# Step-by-step edits to a nanobody against a DksA C4-type domain-containing protein

The target is the DksA C4-type domain-containing protein from Actinomycetota.

Target sequence: MDDPFDHIRARFSRLYEPYISIGKGWYPLLLELDAELTTIDPDLRYAQIKEKWGELRVYTTSDIDVVRAAIHRAEAKSRITCESCGAAGSMCKRGSWYRTLCESCAAESNYVPHQAR

Starting nanobody, numbered sequentially from its first residue: QVQLVESGGGLVQAGGSLRLSCAASERLDYRYAMGWFRQAPGKEREFVAAILWGIGDTDYADSVKGRFTISRDNNKNTISLQMNSLKPEDTAVYYCAAVDDPDDIDSESEYTHWGQGTQVTVSS

The predicted pose of the binder on its target:
Amino acid sequence: MDDPFDHIRARFSRLYEPYISIGKGWYPLLLELDAELTTIDPDLRYAQIKEKWGELRVYTTSDIDVVRAAIHRAEAKSRITCESCGAAGSMCKRGSWYRTLCESCAAESNYVPHQAR
Amino acid sequence: QVQLVESGGGLVQAGGSLRLSCAASERLDYRYAMGWFRQAPGKEREFVAAILWGIGDTDYADSVKGRFTISRDNNKNTISLQMNSLKPEDTAVYYCAAVDDPDDIDSESEYTHWGQGTQVTVSS
Repeated sequence: MDDPFDHIRARFSRLYEPYISIGKGWYPLLLELDAELTTIDPDLRYAQIKEKWGELRVYTTSDIDVVRAAIHRAEAKSRITCESCGAAGSMCKRGSWYRTLCESCAAESNYVPHQAR
Repeated sequence: QVQLVESGGGLVQAGGSLRLSCAASERLDYRYAMGWFRQAPGKEREFVAAILWGIGDTDYADSVKGRFTISRDNNKNTISLQMNSLKPEDTAVYYCAAVDDPDDIDSESEYTHWGQGTQVTVSS
């Protein structure tokens, strides 16, 4: 695995596999969040980090409000950031799969824009 | 905990319309889904429609697609179900349901908060 997350994987709870499954376009979002969470709670442990419904999802062993707020801000940014390349993006769909992508990345992978009702 | 209150049920002639509403007692975060399930006499409860709170994406049972529209109020903790072109087979108790951070929005077993239901009766 060739990603910049060794230090993040080291912070996973021992109850969970340190599995991180997100595209490169969101790497800066996760790195920035981890730095912020380290300042807030240096003992915080991760449980899962993944994409769900085209959005970043970060799960931790902490439920304090300031941690939750930091996570929600990063997840909100992921809804407008192309998961593939990091450019401005929006929700796209291919069959039953959701991703937040810019127009060019969506076209390359046969996703089409998906407007919420 | 979160409490859900449905309203808007009633008796209507076939081909008519009704609008159901469901209010949540607390502000829901963007990860939530809310939806509608229904149960006719002698049948199992079935999925009708659901909406993801944050991104607003929706899903519908095949039997109601094109006739029912789920919507949320962005400023309130409320969803609505606009039911058009009603048929006698839509007669059921309609339940509002909610769940935090679901994997599937059409799976009854994921929903953890339920309203008491509102009766919809469609006569010929």

Every structure and every binding outcome described here was computed by a model; none was measured in a laboratory.

Step 1. The edit was L52I, in CDR2 of the binder. It scored below the incumbent, which was the starting design, so that design was kept. In the incumbent, L52 lay against the target's W53, a large aromatic residue. The model gave no dependable placement for I52. Both side chains are greasy and equal in size, so the likely issue is shape: isoleucine branches closer to the backbone and may have suited W53 less well.

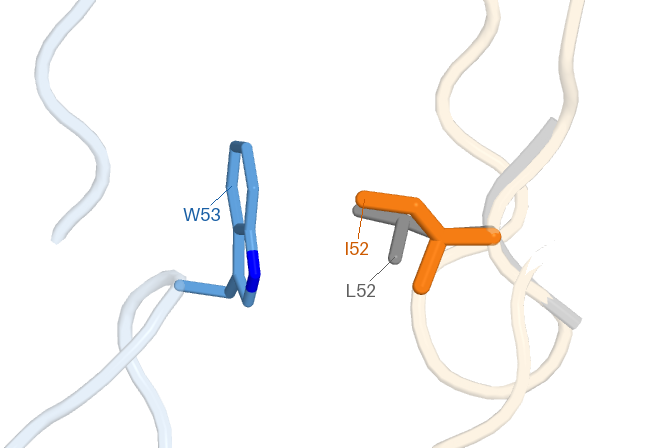
Close-up of L52I, with the old side chain in gray, the new one in orange and the target's W53 in blue. Here and below, any dashes link polar atoms that lie close in one sampled model; some don't hold up in repeat predictions, and the text doesn't count them.

Step 2. The edit was D103P, in CDR3. Predicted affinity was far lower, and the starting design stayed the incumbent. D103 had formed a salt bridge with the target's K52. Proline carries no charge, so it could not replace that attraction, which probably accounts for at least part of the large drop. Where P103 would sit was not reliably predicted.

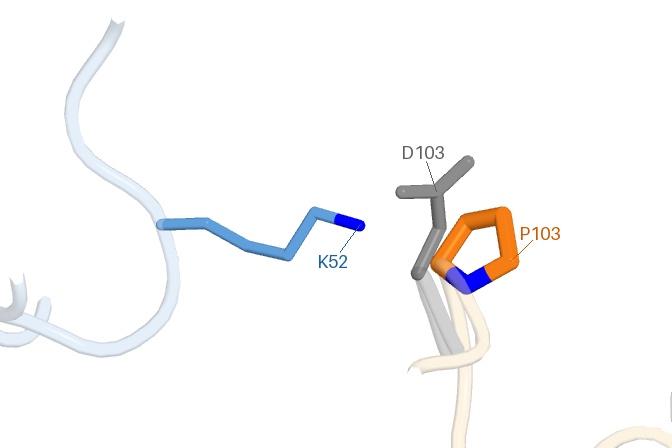
Close-up of D103P laid onto the earlier design's pose, with the target's K52.

Step 3. Two CDR3 edits were made together, D101E/I105P. The pair ranked far lower than the incumbent and was dropped. D101 had been a busy residue: it formed salt bridges with the target's K52 and R57, hydrogen-bonded to Y59 and lay against it, and its backbone hydrogen-bonded to K52. I105 had rested on the target's W53. Glutamate keeps the negative charge but is longer, so it may not have fitted the same pocket of partners; proline at 105 could equally be to blame. The pair cannot be separated.

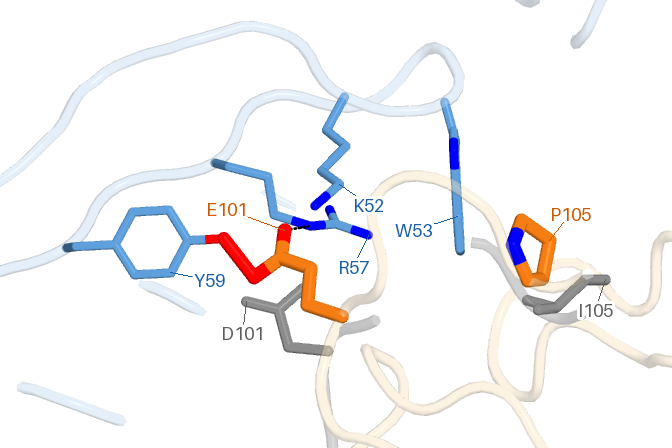
Close-up of D101E and I105P, with the target's K52, W53, R57 and Y59.

Step 4. The edits were Y30D in CDR1 and P102G in CDR3. Together they were far inferior by the score, and the starting design remained the incumbent. Y30 had packed against the target's H72, E75 and R79 and hydrogen-bonded to E75, while the backbone of P102 had hydrogen-bonded to W53. Y30D would bring a negative charge near the negative E75, a plausible source of repulsion, though P102G may have contributed as much.

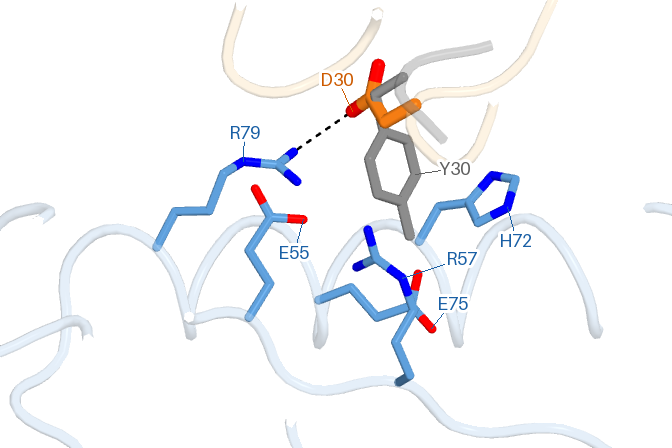
Close-up of Y30D, with the target's E55, R57, H72, E75 and R79.

Step 5. The edit was D29N, in CDR1. It scored level with the incumbent, which was therefore kept. D29 had made a salt bridge with the target's R68; N29, similar in size but uncharged, had only a marginal contact with H72. Losing an ion pair without a change in rank suggests that this one contributed little to predicted binding.

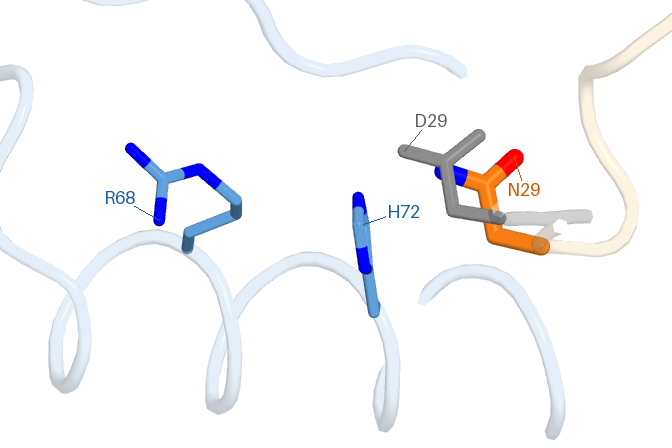
Close-up of D29N, with the target's R68 and H72.

Step 6. The edit was Y30S, in CDR1. Its rank was essentially unchanged, so the starting design stayed in place. The small S30 gave up the tyrosine's packing on the target's H72, E75 and R79 and its hydrogen bond to E75, keeping only a slight contact with R79. The salt bridge from the binder's D29 to R68 disappeared too, while the backbone of P102 gained a hydrogen bond to K52. That gain may have offset some of the loss; in any case, the tyrosine's contacts did not look decisive.

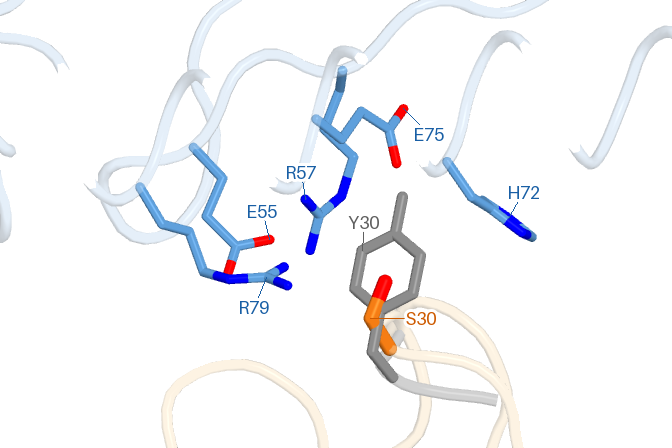
Close-up of Y30S, with the target's E55, R57, H72, E75 and R79.

Step 7. The edits were Y30N in CDR1 and I55S in CDR2. The combination ranked lower than the incumbent and was not carried forward. I55 had packed against the target's E55, and Y30 against H72, E75 and R79; neither replacement was placed with confidence. Both edits swapped a bulky side chain for a smaller polar one, so lost packing is a reasonable guess, but the shares of the two edits are unknown.

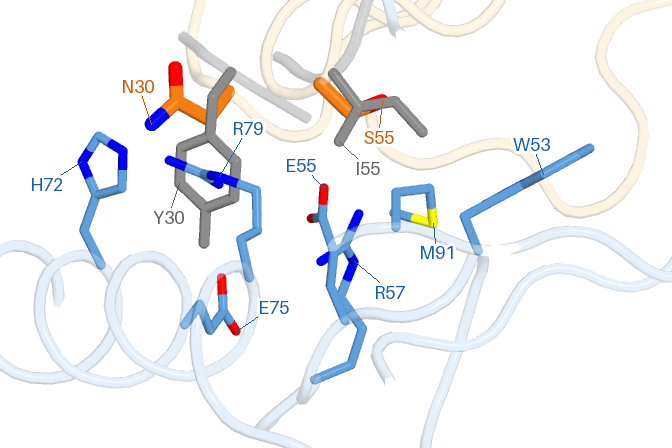
Close-up of Y30N and I55S, with the target's W53, E55, R57, H72, E75, R79 and M91.

Step 8. The edits were Y30L in CDR1 and I105V in CDR3. Predicted affinity was lower than the incumbent's, and the starting design stood. Y30 had both packed on and hydrogen-bonded to the target's E75, and leucine cannot make a side-chain hydrogen bond. I105 had rested on W53, where valine offers slightly less bulk. Either loss could matter, and this test does not tell them apart.

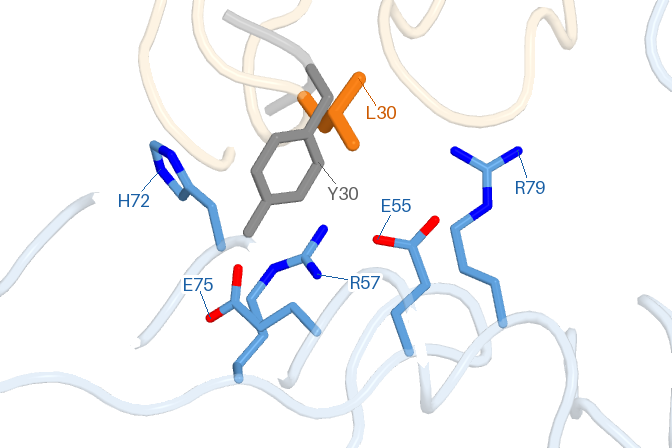
Close-up of Y30L, with the target's E55, R57, H72, E75 and R79.

Step 9. Three edits were combined, Y30L/R31N in CDR1 and I105F in CDR3. The trio scored far below the incumbent and was set aside. Besides the contacts of Y30 and I105 already described, R31 had made a salt bridge with the target's E75, hydrogen-bonded to the backbone of V58 and packed on R57, despite the like charge there. Asparagine is neutral, so R31N would forfeit the ion pair with E75. That is a plausible cause of the large drop, but not one isolated here.

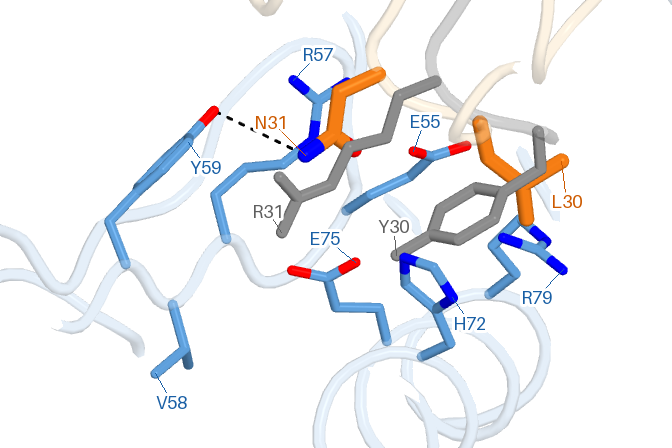
Close-up of Y30L and R31N, with the target's E55, R57, V58, Y59, H72, E75 and R79.

Step 10. The edits were D29Q in CDR1 and D103V/I105L in CDR3. As a set they were far inferior by the score, leaving the starting design as the incumbent. D103V removed the negative charge that had paired with the target's K52, and the drop echoes the one seen with D103P alone. That makes position 103 the leading suspect, although D29Q, facing R68, and I105L, facing W53, were changed at the same time.

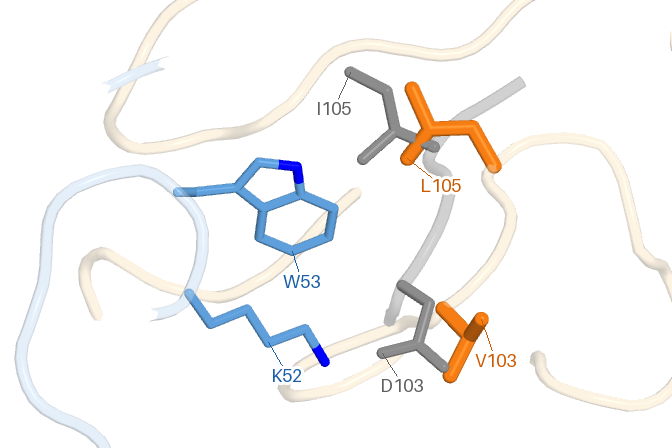
Close-up of D103V and I105L, with the target's K52 and W53.

Step 11. The edit was Y30F, in CDR1. It ranked about even with the incumbent, which was retained. F30 lay against the target's E55 and R79, without the tyrosine's hydrogen bond to E75. Elsewhere, the binder's I55 gained packing on W53, while three contacts were lost: D29 with R68, D57's hydrogen bond to H114, and I105 with W53. An aromatic ring was kept and a hydroxyl removed, which may be why the overall change was so small.

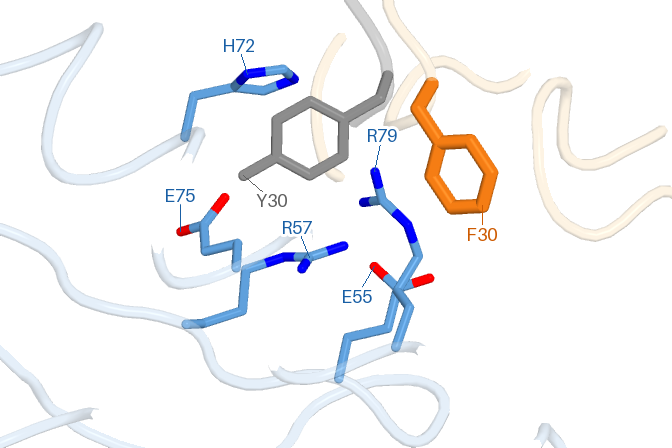
Close-up of Y30F, with the target's E55, R57, H72, E75 and R79.

Step 12. The edits were Y30F in CDR1 and G56D in CDR2. The pair scored above the starting design and became the new incumbent. F30 again packed on the target's E55 and R79. G56 had made a backbone-to-backbone hydrogen bond with R117, whereas D56 packed on R117. R31 also gained packing on H72, and the backbone of I55 a hydrogen bond to H114; the same three contacts were lost as with Y30F alone. Since Y30F by itself had changed nothing in rank, the gain appears to depend on G56D, perhaps because it sets a negative charge beside a positive one.

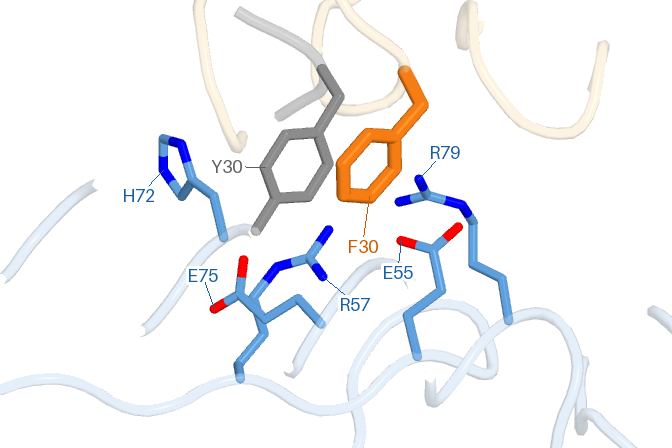
Close-up of Y30F, with the target's E55, R57, H72, E75 and R79.

Step 13. The edits were T58D in CDR2 and D101S/D103S in CDR3. Predicted affinity fell far below that of the Y30F/G56D incumbent, which was kept. T58 had no steady contact with the target. D101 had its salt bridges with K52 and R57, and D103 its own with K52. Serine is uncharged, so both acids' attraction to this basic patch would be lost, the likeliest explanation for so large a fall.

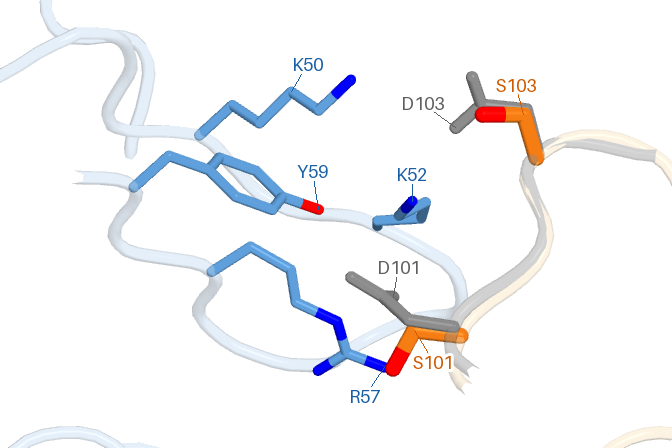
Close-up of D101S and D103S laid onto the earlier design's pose, with the target's K50, K52, R57 and Y59.

Step 14. The edits were F30L in CDR1, I55V in CDR2 and P102R in CDR3. Together they ranked far lower, and the incumbent did not change. By now I55 packed on the target's W53, M91 and Y98, F30 lay on E55 and R79, and P102's backbone hydrogen-bonded to W53. P102R would add a positive charge close to a target surface that already carries K52 and R57, which may have been costly. The smaller losses of bulk at 30 and 55 cannot be excluded.

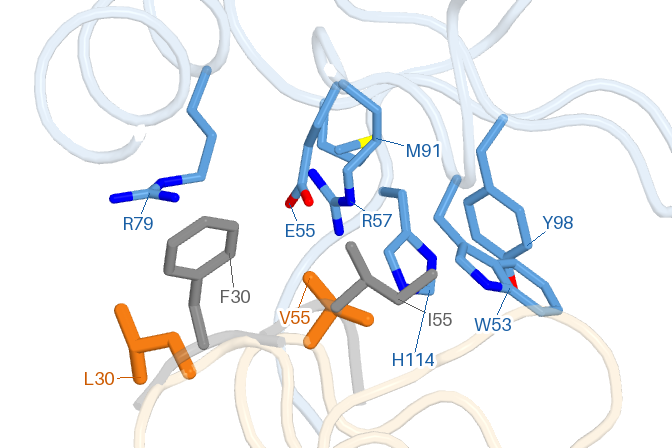
Close-up of F30L and I55V laid onto the earlier design's pose, with the target's W53, E55, R57, R79, M91, Y98 and H114.

Step 15. The edits were L52M/T58E in CDR2 and I105F in CDR3. The trio was superior by the score and replaced the incumbent. M52 kept the packing on the target's W53, E58 formed a salt bridge with R117 where T58 had done nothing steady, and F105 packed on W53 where I105 had lost its hold. F30 also reached E75 and A76, and the backbone of G54 hydrogen-bonded to R79. New charge pairing and aromatic packing both fit the improvement, but no single edit can claim it.

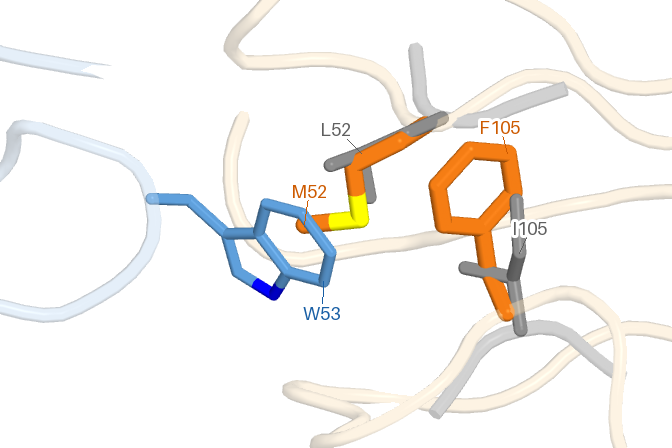
Close-up of L52M and I105F, with the target's W53.

Step 16. The edits were F30E in CDR1, D57M in CDR2 and D103Y in CDR3. This set scored far below the incumbent from step 15, which held its place. D57 had made salt bridges with the target's K93 and R117, hydrogen-bonded to Y98 and packed on Y98 and H114; D103 had paired with K52. Two acids facing basic residues were thus replaced by uncharged side chains, a probable reason for the drop. F30E, which puts a negative charge near E55 and E75, may have added to it.

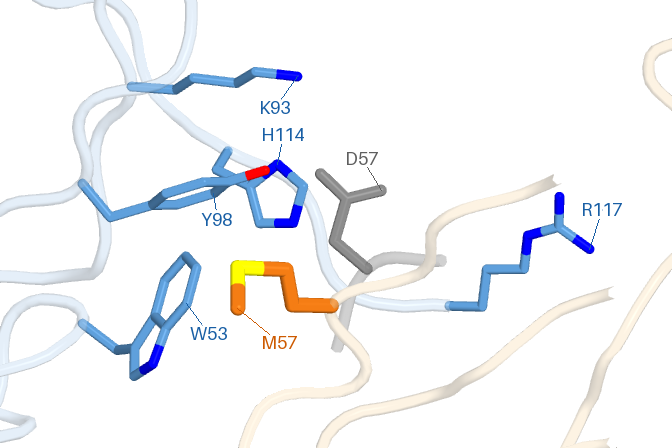
Close-up of D57M, with the target's W53, K93, Y98, H114 and R117.

Step 17. The edits were G54N in CDR2 and P102Q in CDR3. Predicted affinity was far lower again, and the incumbent was unchanged. Both original residues had touched the target through their backbones, G54 to R79 and P102 to W53. Asparagine and glutamine are bulkier or more flexible than what they replaced, so they may have disturbed those backbone positions, though neither was tested alone.

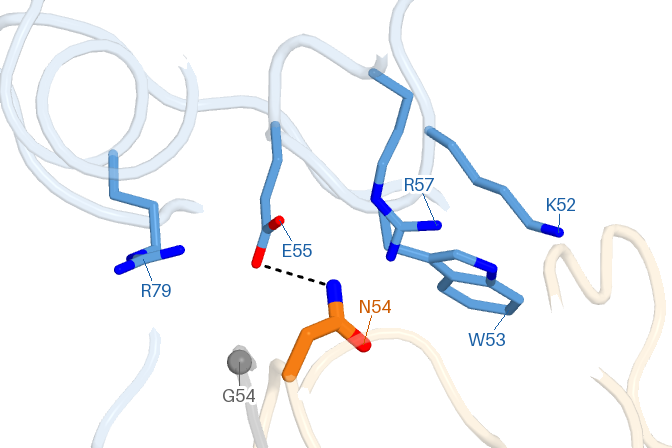
Close-up of G54N, with the target's K52, W53, E55, R57 and R79.

Step 18. The edit was D104S, in CDR3. It ranked higher than the incumbent and took its place. The contacts do not explain why: D104 had only grazed the target's W53, and S104 did much the same. The edit removed a negative charge from a loop rich in acids, but whether that mattered is not shown.

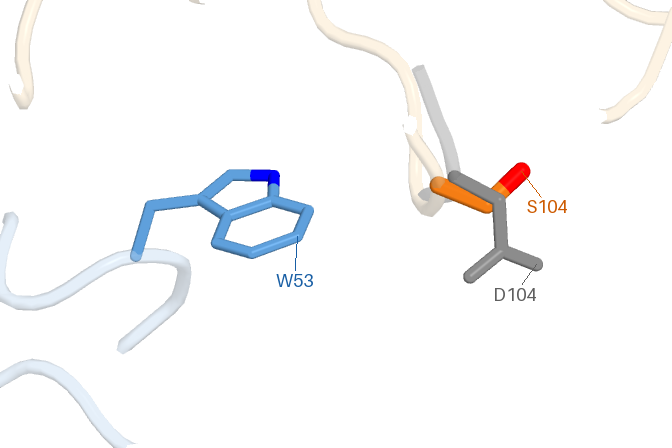
Close-up of D104S, with the target's W53.

The best design overall was therefore the one from step 18, carrying Y30F, L52M, G56D, T58E, D104S and I105F. It scored far above the starting design, with an interface modelled at moderate confidence.

Final design: QVQLVESGGGLVQAGGSLRLSCAASERLDFRYAMGWFRQAPGKEREFVAAIMWGIDDEDYADSVKGRFTISRDNNKNTISLQMNSLKPEDTAVYYCAAVDDPDSFDSESEYTHWGQGTQVTVSS

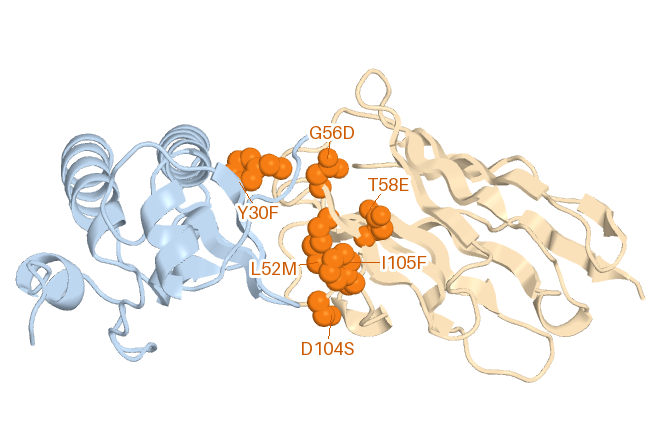
The whole final complex, with the target in pale blue, the binder in pale orange and the side chains that differ from the start as orange spheres.

What this target wants from a binder, as far as the predictions favor anything, is acid against its basic residues and greasy bulk against W53. In CDR3, D103 faces K52, and D101 faces K52, R57 and Y59. Every edit at either position came with a large drop, though only D103P was tested alone; even D101E, which kept the charge, fared badly beside I105P. In CDR2, D57 serves K93, Y98 and H114, while D56 and E58 pair with R117. An acid at 56 is well supported; the one at 58 arrived in a successful trio, and T58D failed only alongside the loss of two key aspartates.

For W53, the predictions favor M52, I55 and F105. L52I alone was worse, while I105F appeared in both a failed set and a successful one, so its value depends on context or company. I55 also covers M91 and Y98, and both sets that changed it lost ground. Position 30 tolerated serine and phenylalanine, so its exact side chain matters less, but acids there appeared only in sets that failed badly, near E75. R31 is best kept for its pairing with E75, and G54 and P102 for their backbone hydrogen bonds, although none of these three was tested alone. D29's salt bridge with R68 seems dispensable. The things to avoid are neutral replacements for the acids at 101, 103 and 57, and, more tentatively, added positive charge at 102.